Designing an antibody against 7,8-dihydroneopterin aldolase

The starting design is an antibody Fv whose loops rest on a largely helical face of 7,8-dihydroneopterin aldolase, a folate pathway enzyme from Pseudomonadota. Every structure and every change in binding described here is computed, and none has been measured.

Target sequence: MKGVVTIKGLEPETVIGCYDWEREIKQRLVIDLAMTTDFSAAAKSDDLPDALDYAAISEHVIAFVEGTNFQLLEALSAAIATEIFQNWPVFQLRIDIDKPGAVKTASSVGVSLTVDRADVL

Starting design: VH: QVQLVQSGAEVKKPGSSVKVSCKASGYTNTIKFISWVRQAPGQGLEWMGRIITLFDFPNYAQKFQGRVTITADKSTSTAYMELSSLRSEDTAVYYCARLGTSIDMPNTLVYWGQGTTVTVSS VL: QSVLTQPPSASGTPGQRVTISCSGSSSNIGRNGVNWYQQLPGTAPKLLIYDNNKRPRGVPDRFSGSKSGTSASLAISGLQSEDEADYYCAARDDPFIYTVFGGGIKLTVL

Backbone model:
């Protein structure tokens, strides 16, 4: 039984972007995760240890992103995917990263990555 | 099956640097994730750092921050670890290790190189 | 001074059951899977147990692992002379430290 565990609205602050001024400040990002995992054990047992630990994933992703300084959101999204696949039993991952206020005439710009574990590990 | 083959033993003077290589061989098609672990004579395993080769993105143990550089060359399937400002206490066997890829093996170093002995003596 | 604490040595006789312990904290063993490595003299470490209690292919079922709270155990039943080695526990230490090792335990088979 495969299902999707979602985490919406992670808000790390990190150095991101190509412009000289961007290299010197931290910008807030909004990150959504959708993680395909096997629900069978948790659905059967109703035990917390059998579930994907979305609290641990949230803490790790925030800490990881805040320690990076990528120029491109595409590169950051791929690095986040690698971190999740390396540490948790996730088959497929959708990552949406929004960079609010980066373009004056848009409320947000961003990237969306959908990737399978086999393509990364 | 993945095999990791490391460069040969080195003898170095204090204050110098050493660069150890780790080449994936056999069936492997890339080095995606390599960690470096060392072991001083008669002592335990000590994690030094790792690299995500796709992004050339290393992370280092705090103890080695500023002295260690971990890199990778995807075209040759080879990772490198360079340790600078060598001291006698850096005398150790240096291992590279690669993450297993199976869904049920989270954060598990499965494949290990044979080790490279580095001796730092004056 | 290891983040994960192991006794420095243990011993047993052939056929005996031996249990090797590893103590950690809520940021490592309490939250993350424990791996065990066997290191024969003069060789690289070999994965023995992963994710607390799972055996990779080729590891005999007389090796077993368990975890309770912030402590983990490796049990070796039917002890053999070839089991004489150093044994290390390992885990991730949240949020940044991808691997911490125990100090290692030297197992002697008498």
């Amino acid at each position: 039984m495969k299902g999707v565990v979602t985490i919406k609205g992670l808000e790390p602050e990190t150095v991101i972007g190509c412009y000289d001024w961007e290299r010197e400040i931290k910008q807030r990002l909004v990150i959504d995760l959708a993680m395909t995992t096997d629900f069978s054990a948790a659905a059967k047992s109703d035990d917390l240890p059998d579930a994907l630990d979305y609290a641990a994933i949230s803490e790790h992703v925030i800490a990881f992103v805040e320690g990076t300084n990528f120029q491109l959101l595409e590169a950051l999204s791929a690095a986040i995917a690698t971190e999740i696949f390396q540490n948790w039993p996730v088959f497929q991952l959708r990552i949406d990263i929004d960079k609010p206020g980066a373009v004056k005439t848009a409320s947000s710009v961003g990237v969306s990555l959908t990737v399978d574990r086999a393509d990364v590990l | 099956q993945v095999q990791l083959v490391q460069s040969g033993a080195e003898v170095k003077k204090p204050g110098s640097s050493v660069k150890v290589s780790c080449k994936a061989s056999g069936y492997t098609n890339t080095i995606k994730f390599i960690s470096w672990v060392r072991q001083a004579p008669g002592q335990g395993l000590e994690w030094m750092g790792r690299i995500i080769t796709l992004f050339d993105f290393p992370n280092y143990a705090q103890k080695f921050q500023g002295r260690v550089t971990i890199t990778a060359d995807k075209s040759t399937s080879t990772a490198y670890m360079e340790l600078s400002s060598l001291r006698s206490e850096d005398t150790a066997v240096y291992y590279c290790a690669r993450l297993g890829t199976s869904i049920d093996m989270p954060n598990t170093l499965v494949y290990w190189g044979q080790g490279t002995t580095v001796t730092v003596s004056s | 001074q290891s983040v994960l604490t192991q006794p420095p040595s243990a011993s047993g006789t052939p056929g005996q059951r031996v249990t090797i312990s590893c103590s950690g904290s809520s940021s490592n063993i309490g939250r993350n899977g424990v791996n065990w490595y066997q290191q024969l003299p003069g060789t690289a470490p070999k994965l023995l147990i992963y994710d607390n209690n799972k055996r990779p292919r080729g590891v005999p079922d007389r090796f077993s692992g368990s975890k309770s709270g912030t402590s983990a155990s490796l049990a070796i039943s039917g002890l053999q002379s070839e089991d004489e080695a150093d044994y290390y526990c390992a885990a991730r230490d949240d949020p940044f430290i991808y691997t911490v090792f125990g100090g290692g335990i030297k197992l002697t088979v008498l």

Residues are numbered sequentially along each chain, not by an antibody scheme. The third heavy-chain loop hydrogen bonds through its backbone to target Gln86 and Arg117, while the second lays hydrophobic side chains against target Phe64, Phe70 and Ala78. Salt bridges join heavy-chain Arg50 to target Glu83 and light-chain Arg31 to target Glu59. The third light-chain loop meets target His60 and Ala63. Each variant is built on the running best and compared with it.

What happens on changing heavy-chain Asn107 to Gln? The variant is expected to be a weaker binder. The longer residue keeps the backbone hydrogen bond to target Gln86, touches both Gln86 and Asn87, and adds a hydrogen bond to Asn87. These extra contacts do not explain the decline.

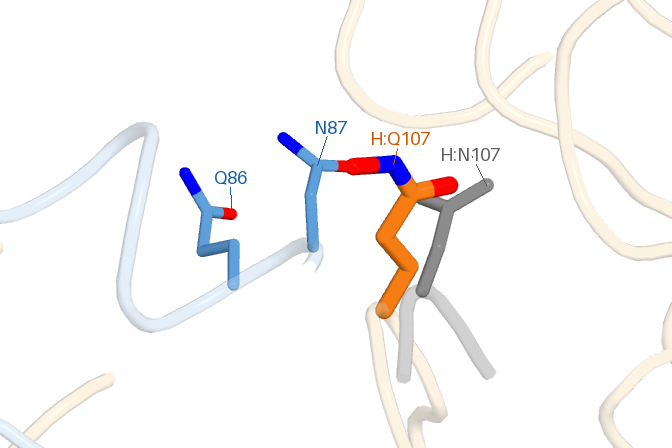
Heavy-chain Asn107 (gray) to Gln (orange), with target Gln86 and Asn87 in blue. Dashes in these pictures mark polar contacts in a single prediction; the text counts only contacts that most of the models share.

What about heavy-chain Lys32 to Gln? A stronger binder is expected, and this becomes the running best. Lysine lay against target Val120 and Leu121, whereas glutamine has no lasting partner. Removing a charge beside hydrophobic residues may help. Other contacts also shift: heavy-chain Phe33 takes over target Thr82 from heavy-chain Ile52, and heavy-chain Phe55 takes over target Phe70 from heavy-chain Phe57.

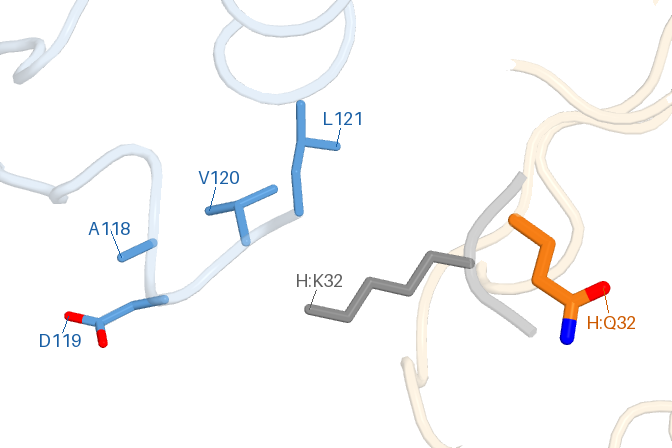
Heavy-chain Lys32 to Gln, with target Val120 and Leu121.

How does heavy-chain Phe57 to Val fare alongside light-chain Phe96 to Leu? The pair is expected to make a stronger binder, and both are carried forward. Valine keeps target Phe64 and trades Thr68 for Phe70. Leucine keeps target Ala63 and adds Phe64. Smaller hydrophobic side chains may fit better around that ring, though neither substitution can take the credit alone.

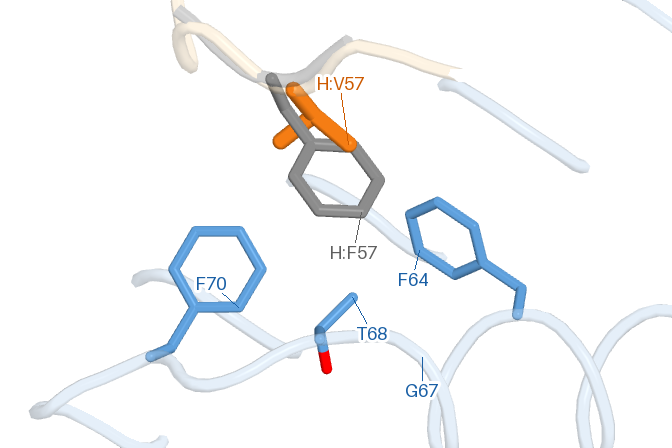
Heavy-chain Phe57 to Val, with target Phe64, Thr68 and Phe70.

What comes of heavy-chain Ile31 to Phe with light-chain Arg92 to Met? This is expected to be a far weaker binder. Isoleucine touched target Val120, while arginine hydrogen bonded to target His60 and Asn87 and leaned on His60 and Trp88. The variant cannot be placed reliably on the target, so its contacts are unknown.

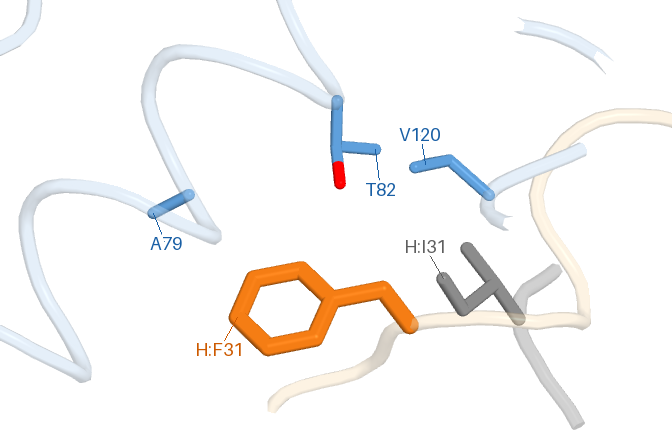
Heavy-chain Ile31 to Phe, with target Ala79, Thr82 and Val120.

And light-chain Arg92 to Met alone? Again a far weaker binder is expected, with no trustworthy bound arrangement. This substitution is therefore enough to cause a large drop. Methionine is long and flexible like arginine, so the missing charged, hydrogen-bonding tip is the likely reason.

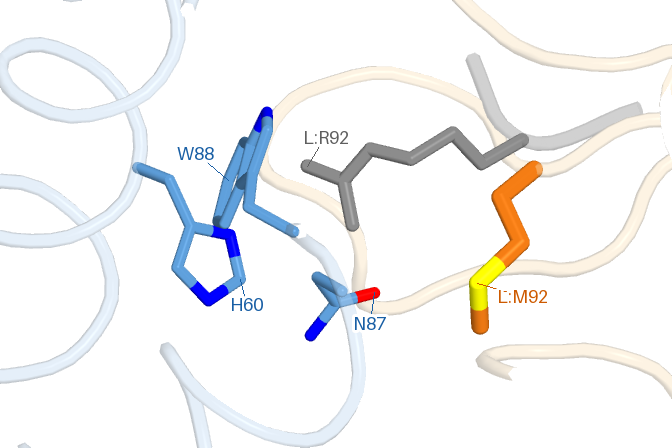
Light-chain Arg92 to Met, laid onto the earlier design's pose, with target His60, Asn87 and Trp88.

What follows from heavy-chain Phe55 to Thr plus heavy-chain Thr101 to Tyr? The expectation is a weaker binder. Phenylalanine spanned target Phe70, Ala78 and Ala79, but threonine reaches only Ala79. Tyrosine preserves the contacts with target Arg117 and Leu121, although neighboring heavy-chain Ser102 loses its backbone bond to Arg117. Either loss could contribute.

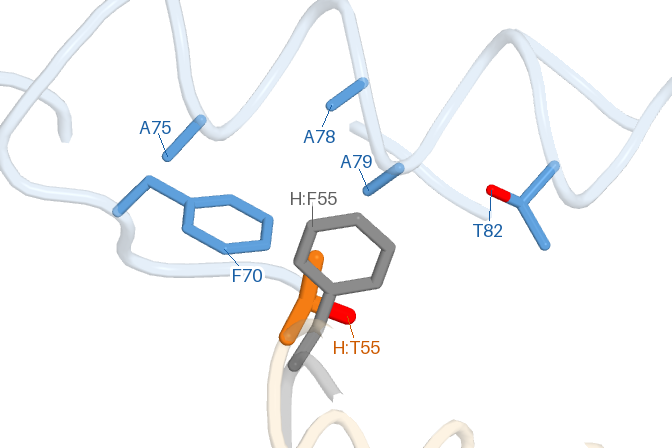
Heavy-chain Phe55 to Thr, with target Phe70, Ala78 and Ala79.

How about heavy-chain Phe33 to Gln with light-chain Arg92 to Leu? This variant is also expected to bind more weakly. Glutamine keeps the ring's contact with target Gln86 but gives up Thr82. Leucine holds none of arginine's partners, which makes it the likelier cause given the methionine result.

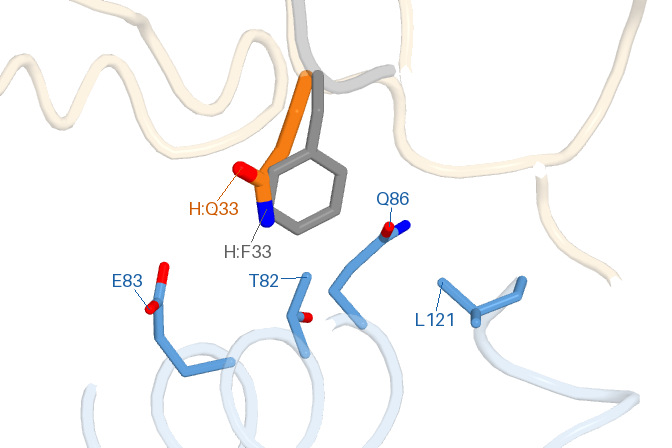
Heavy-chain Phe33 to Gln, with target Thr82 and Gln86.

What does heavy-chain Phe33 to Ser do? Predicted binding is about the same, and the running best stands. The ring rested on target Thr82 and Gln86, while serine only grazes Gln86. Bulk here appears dispensable.

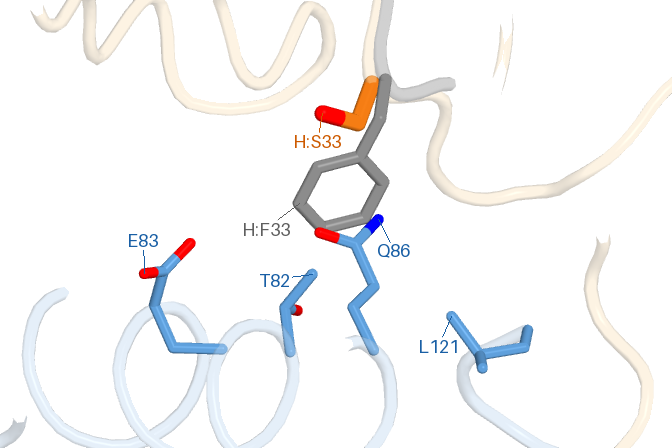
Heavy-chain Phe33 to Ser, with target Thr82 and Gln86.

What is the effect of heavy-chain Ile52 to Glu? A far weaker binder is expected. Isoleucine sat against target Glu83, and the variant has no dependable placement. Putting one carboxylate beside another probably causes repulsion, and might disturb the salt bridge from heavy-chain Arg50.

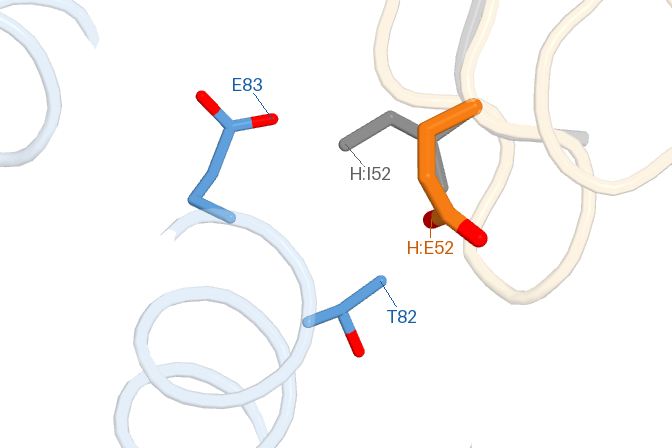
Heavy-chain Ile52 to Glu, laid onto the earlier design's pose, with target Thr82 and Glu83.

How does light-chain Leu96 to Met compare? It is expected to be a weaker binder. Methionine retains target Ala63 but loses Phe64, and light-chain Pro95 slips off Ala63. Leucine's branched shape may suit this spot better than an unbranched chain.

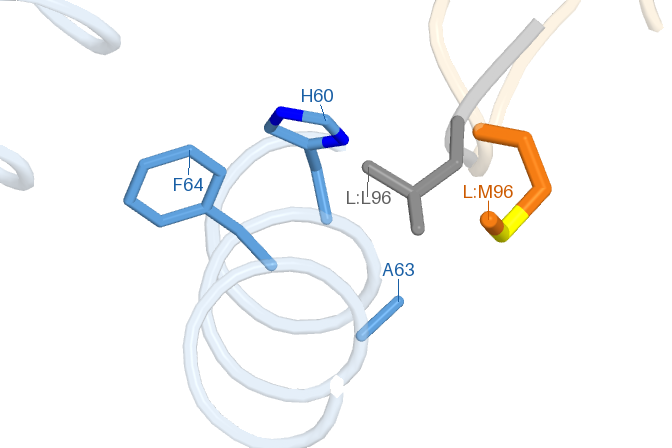
Light-chain Leu96 to Met, with target Ala63 and Phe64.

What if heavy-chain Thr101 to Gly accompanies light-chain Leu96 to Phe? Together they are expected to weaken binding. Glycine keeps the backbone bond to target Arg117 but loses Leu121. The restored phenylalanine touches target His60 as well as Ala63 and Phe64, while light-chain Pro95 again leaves Ala63. The two effects cannot be separated.

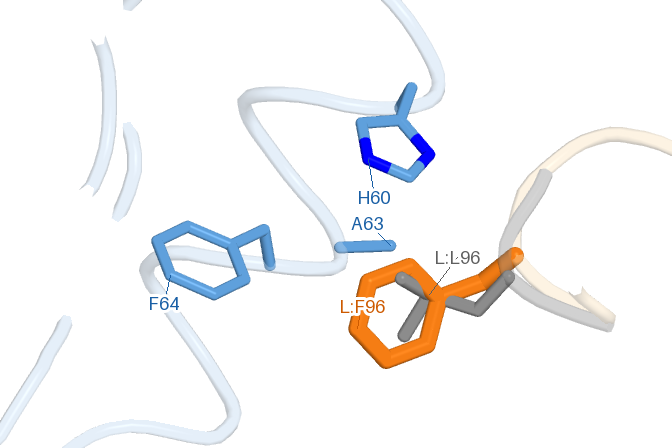
Light-chain Leu96 to Phe, with target His60, Ala63 and Phe64.

Where does light-chain Arg92 to Gln lead? The variant is expected to be a far weaker binder. Glutamine merely brushes target Asn87 and Trp88 and makes neither of arginine's hydrogen bonds. Light-chain Leu96 also loses target Phe64. Polarity alone seems insufficient without arginine's reach or charge.

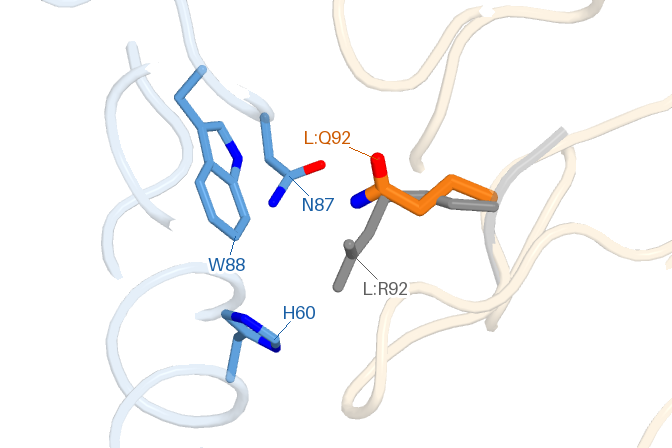
Light-chain Arg92 to Gln, with target His60, Asn87 and Trp88.

What of heavy-chain Gly100 to Leu with light-chain Leu96 to Gln? Far weaker binding is expected, and the variant's position on the target is uncertain. Glycine lay just within reach of target Gln86, so leucine may crowd the loop. Glutamine brings a polar group to the spot facing hydrophobic target Ala63 and Phe64. Either could be responsible.

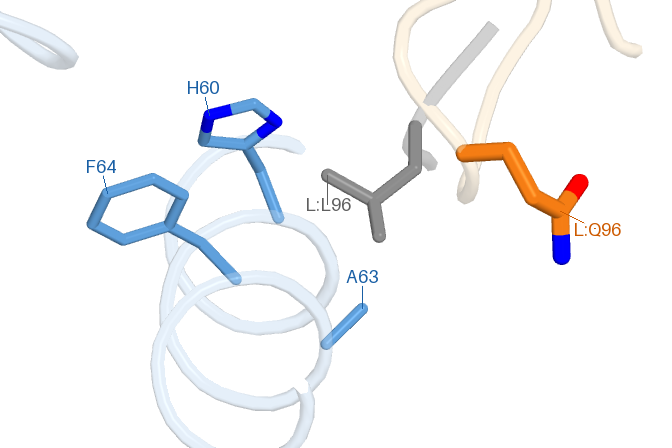
Light-chain Leu96 to Gln, laid onto the earlier design's pose, with target Ala63 and Phe64.

How does heavy-chain Phe55 to Tyr turn out? It is expected to be a comparable binder and is not adopted. Both rings cover target Phe70, Ala78 and Ala79, suggesting that the hydroxyl is tolerated but adds little.

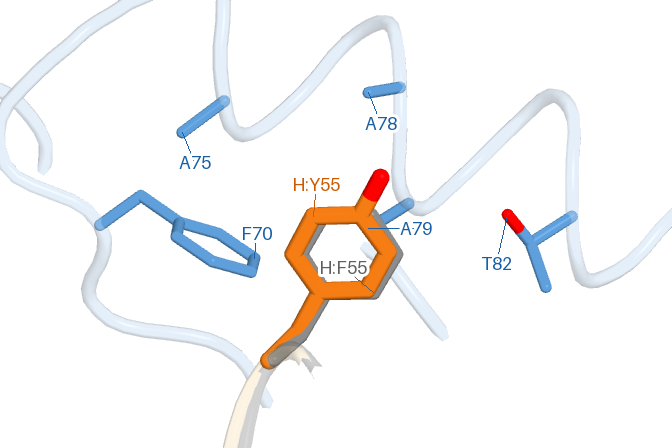
Heavy-chain Phe55 to Tyr, with target Phe70, Ala78 and Ala79.

What results from heavy-chain Ile52 to Gln plus heavy-chain Pro106 to Leu? The prediction is a far weaker binder. Glutamine contacts target Thr82 instead of Glu83, and leucine extends beyond target Asn87 to Trp88 and Pro89. Meanwhile, heavy-chain Asn107 loses its backbone bond to target Gln86, and light-chain Arg31 loses its salt bridge to target Glu59. Such scattered changes suggest that the antibody has shifted.

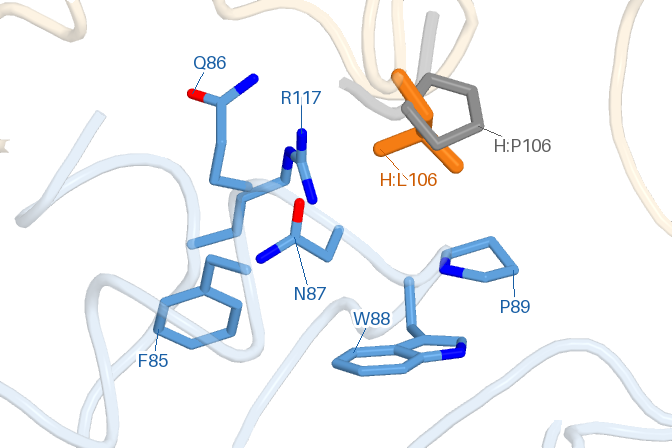
Heavy-chain Pro106 to Leu, with target Asn87, Trp88 and Pro89.

What happens with heavy-chain Phe33 to Ser and light-chain Asp94 to Ser? This is expected to be a stronger binder, and both are kept. Heavy-chain Ser33 gives up target Thr82 but now hydrogen bonds to Gln86. The aspartate only skimmed target Ala56, and its replacement has no stable contact, though light-chain Tyr98 gains a hydrogen bond to target His60. Since the heavy-chain substitution alone made little difference, the light-chain one or the combination probably matters, perhaps by removing negative charge near target Asp53 and Glu59.

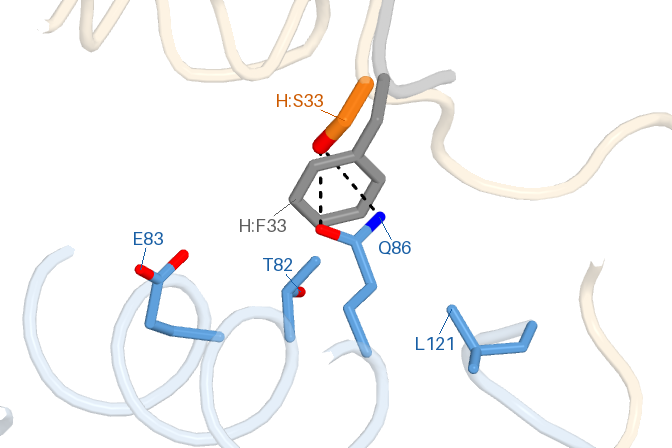
Heavy-chain Phe33 to Ser, with target Thr82, Glu83 and Gln86.

That variant is the overall best and is expected to be a far stronger binder than the start, with a confidently predicted interface. It carries heavy-chain Lys32 to Gln, Phe33 to Ser and Phe57 to Val, plus light-chain Asp94 to Ser and Phe96 to Leu.

Final design: VH: QVQLVQSGAEVKKPGSSVKVSCKASGYTNTIQSISWVRQAPGQGLEWMGRIITLFDVPNYAQKFQGRVTITADKSTSTAYMELSSLRSEDTAVYYCARLGTSIDMPNTLVYWGQGTTVTVSS VL: QSVLTQPPSASGTPGQRVTISCSGSSSNIGRNGVNWYQQLPGTAPKLLIYDNNKRPRGVPDRFSGSKSGTSASLAISGLQSEDEADYYCAARDSPLIYTVFGGGIKLTVL

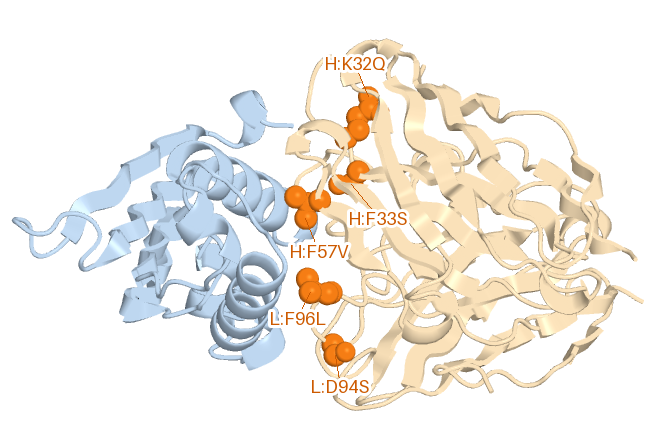
The final complex, with the target pale blue, the binder pale orange and side chains that differ from the start as orange spheres.

Against this target, the predictions most clearly favor light-chain Arg92, which engages target His60, Asn87 and Trp88. They also favor an aromatic ring at heavy-chain position 55 and compact, branched hydrophobic residues at heavy-chain 57 and light-chain 96, around target Phe64 and Phe70. Neutral polar residues suit heavy-chain 32 and, as a pair, heavy-chain 33 and light-chain 94. The best model retains the salt bridges from heavy-chain Arg50 and light-chain Arg31, along with the third heavy-chain loop's backbone bonds to target Gln86 and Arg117.

The predictions argue against replacing light-chain Arg92 or putting an acid at heavy-chain 52, beside target Glu83. They also offer no support for enlarging residues in the third heavy-chain loop, even where that adds contacts, though most of those substitutions came paired with another.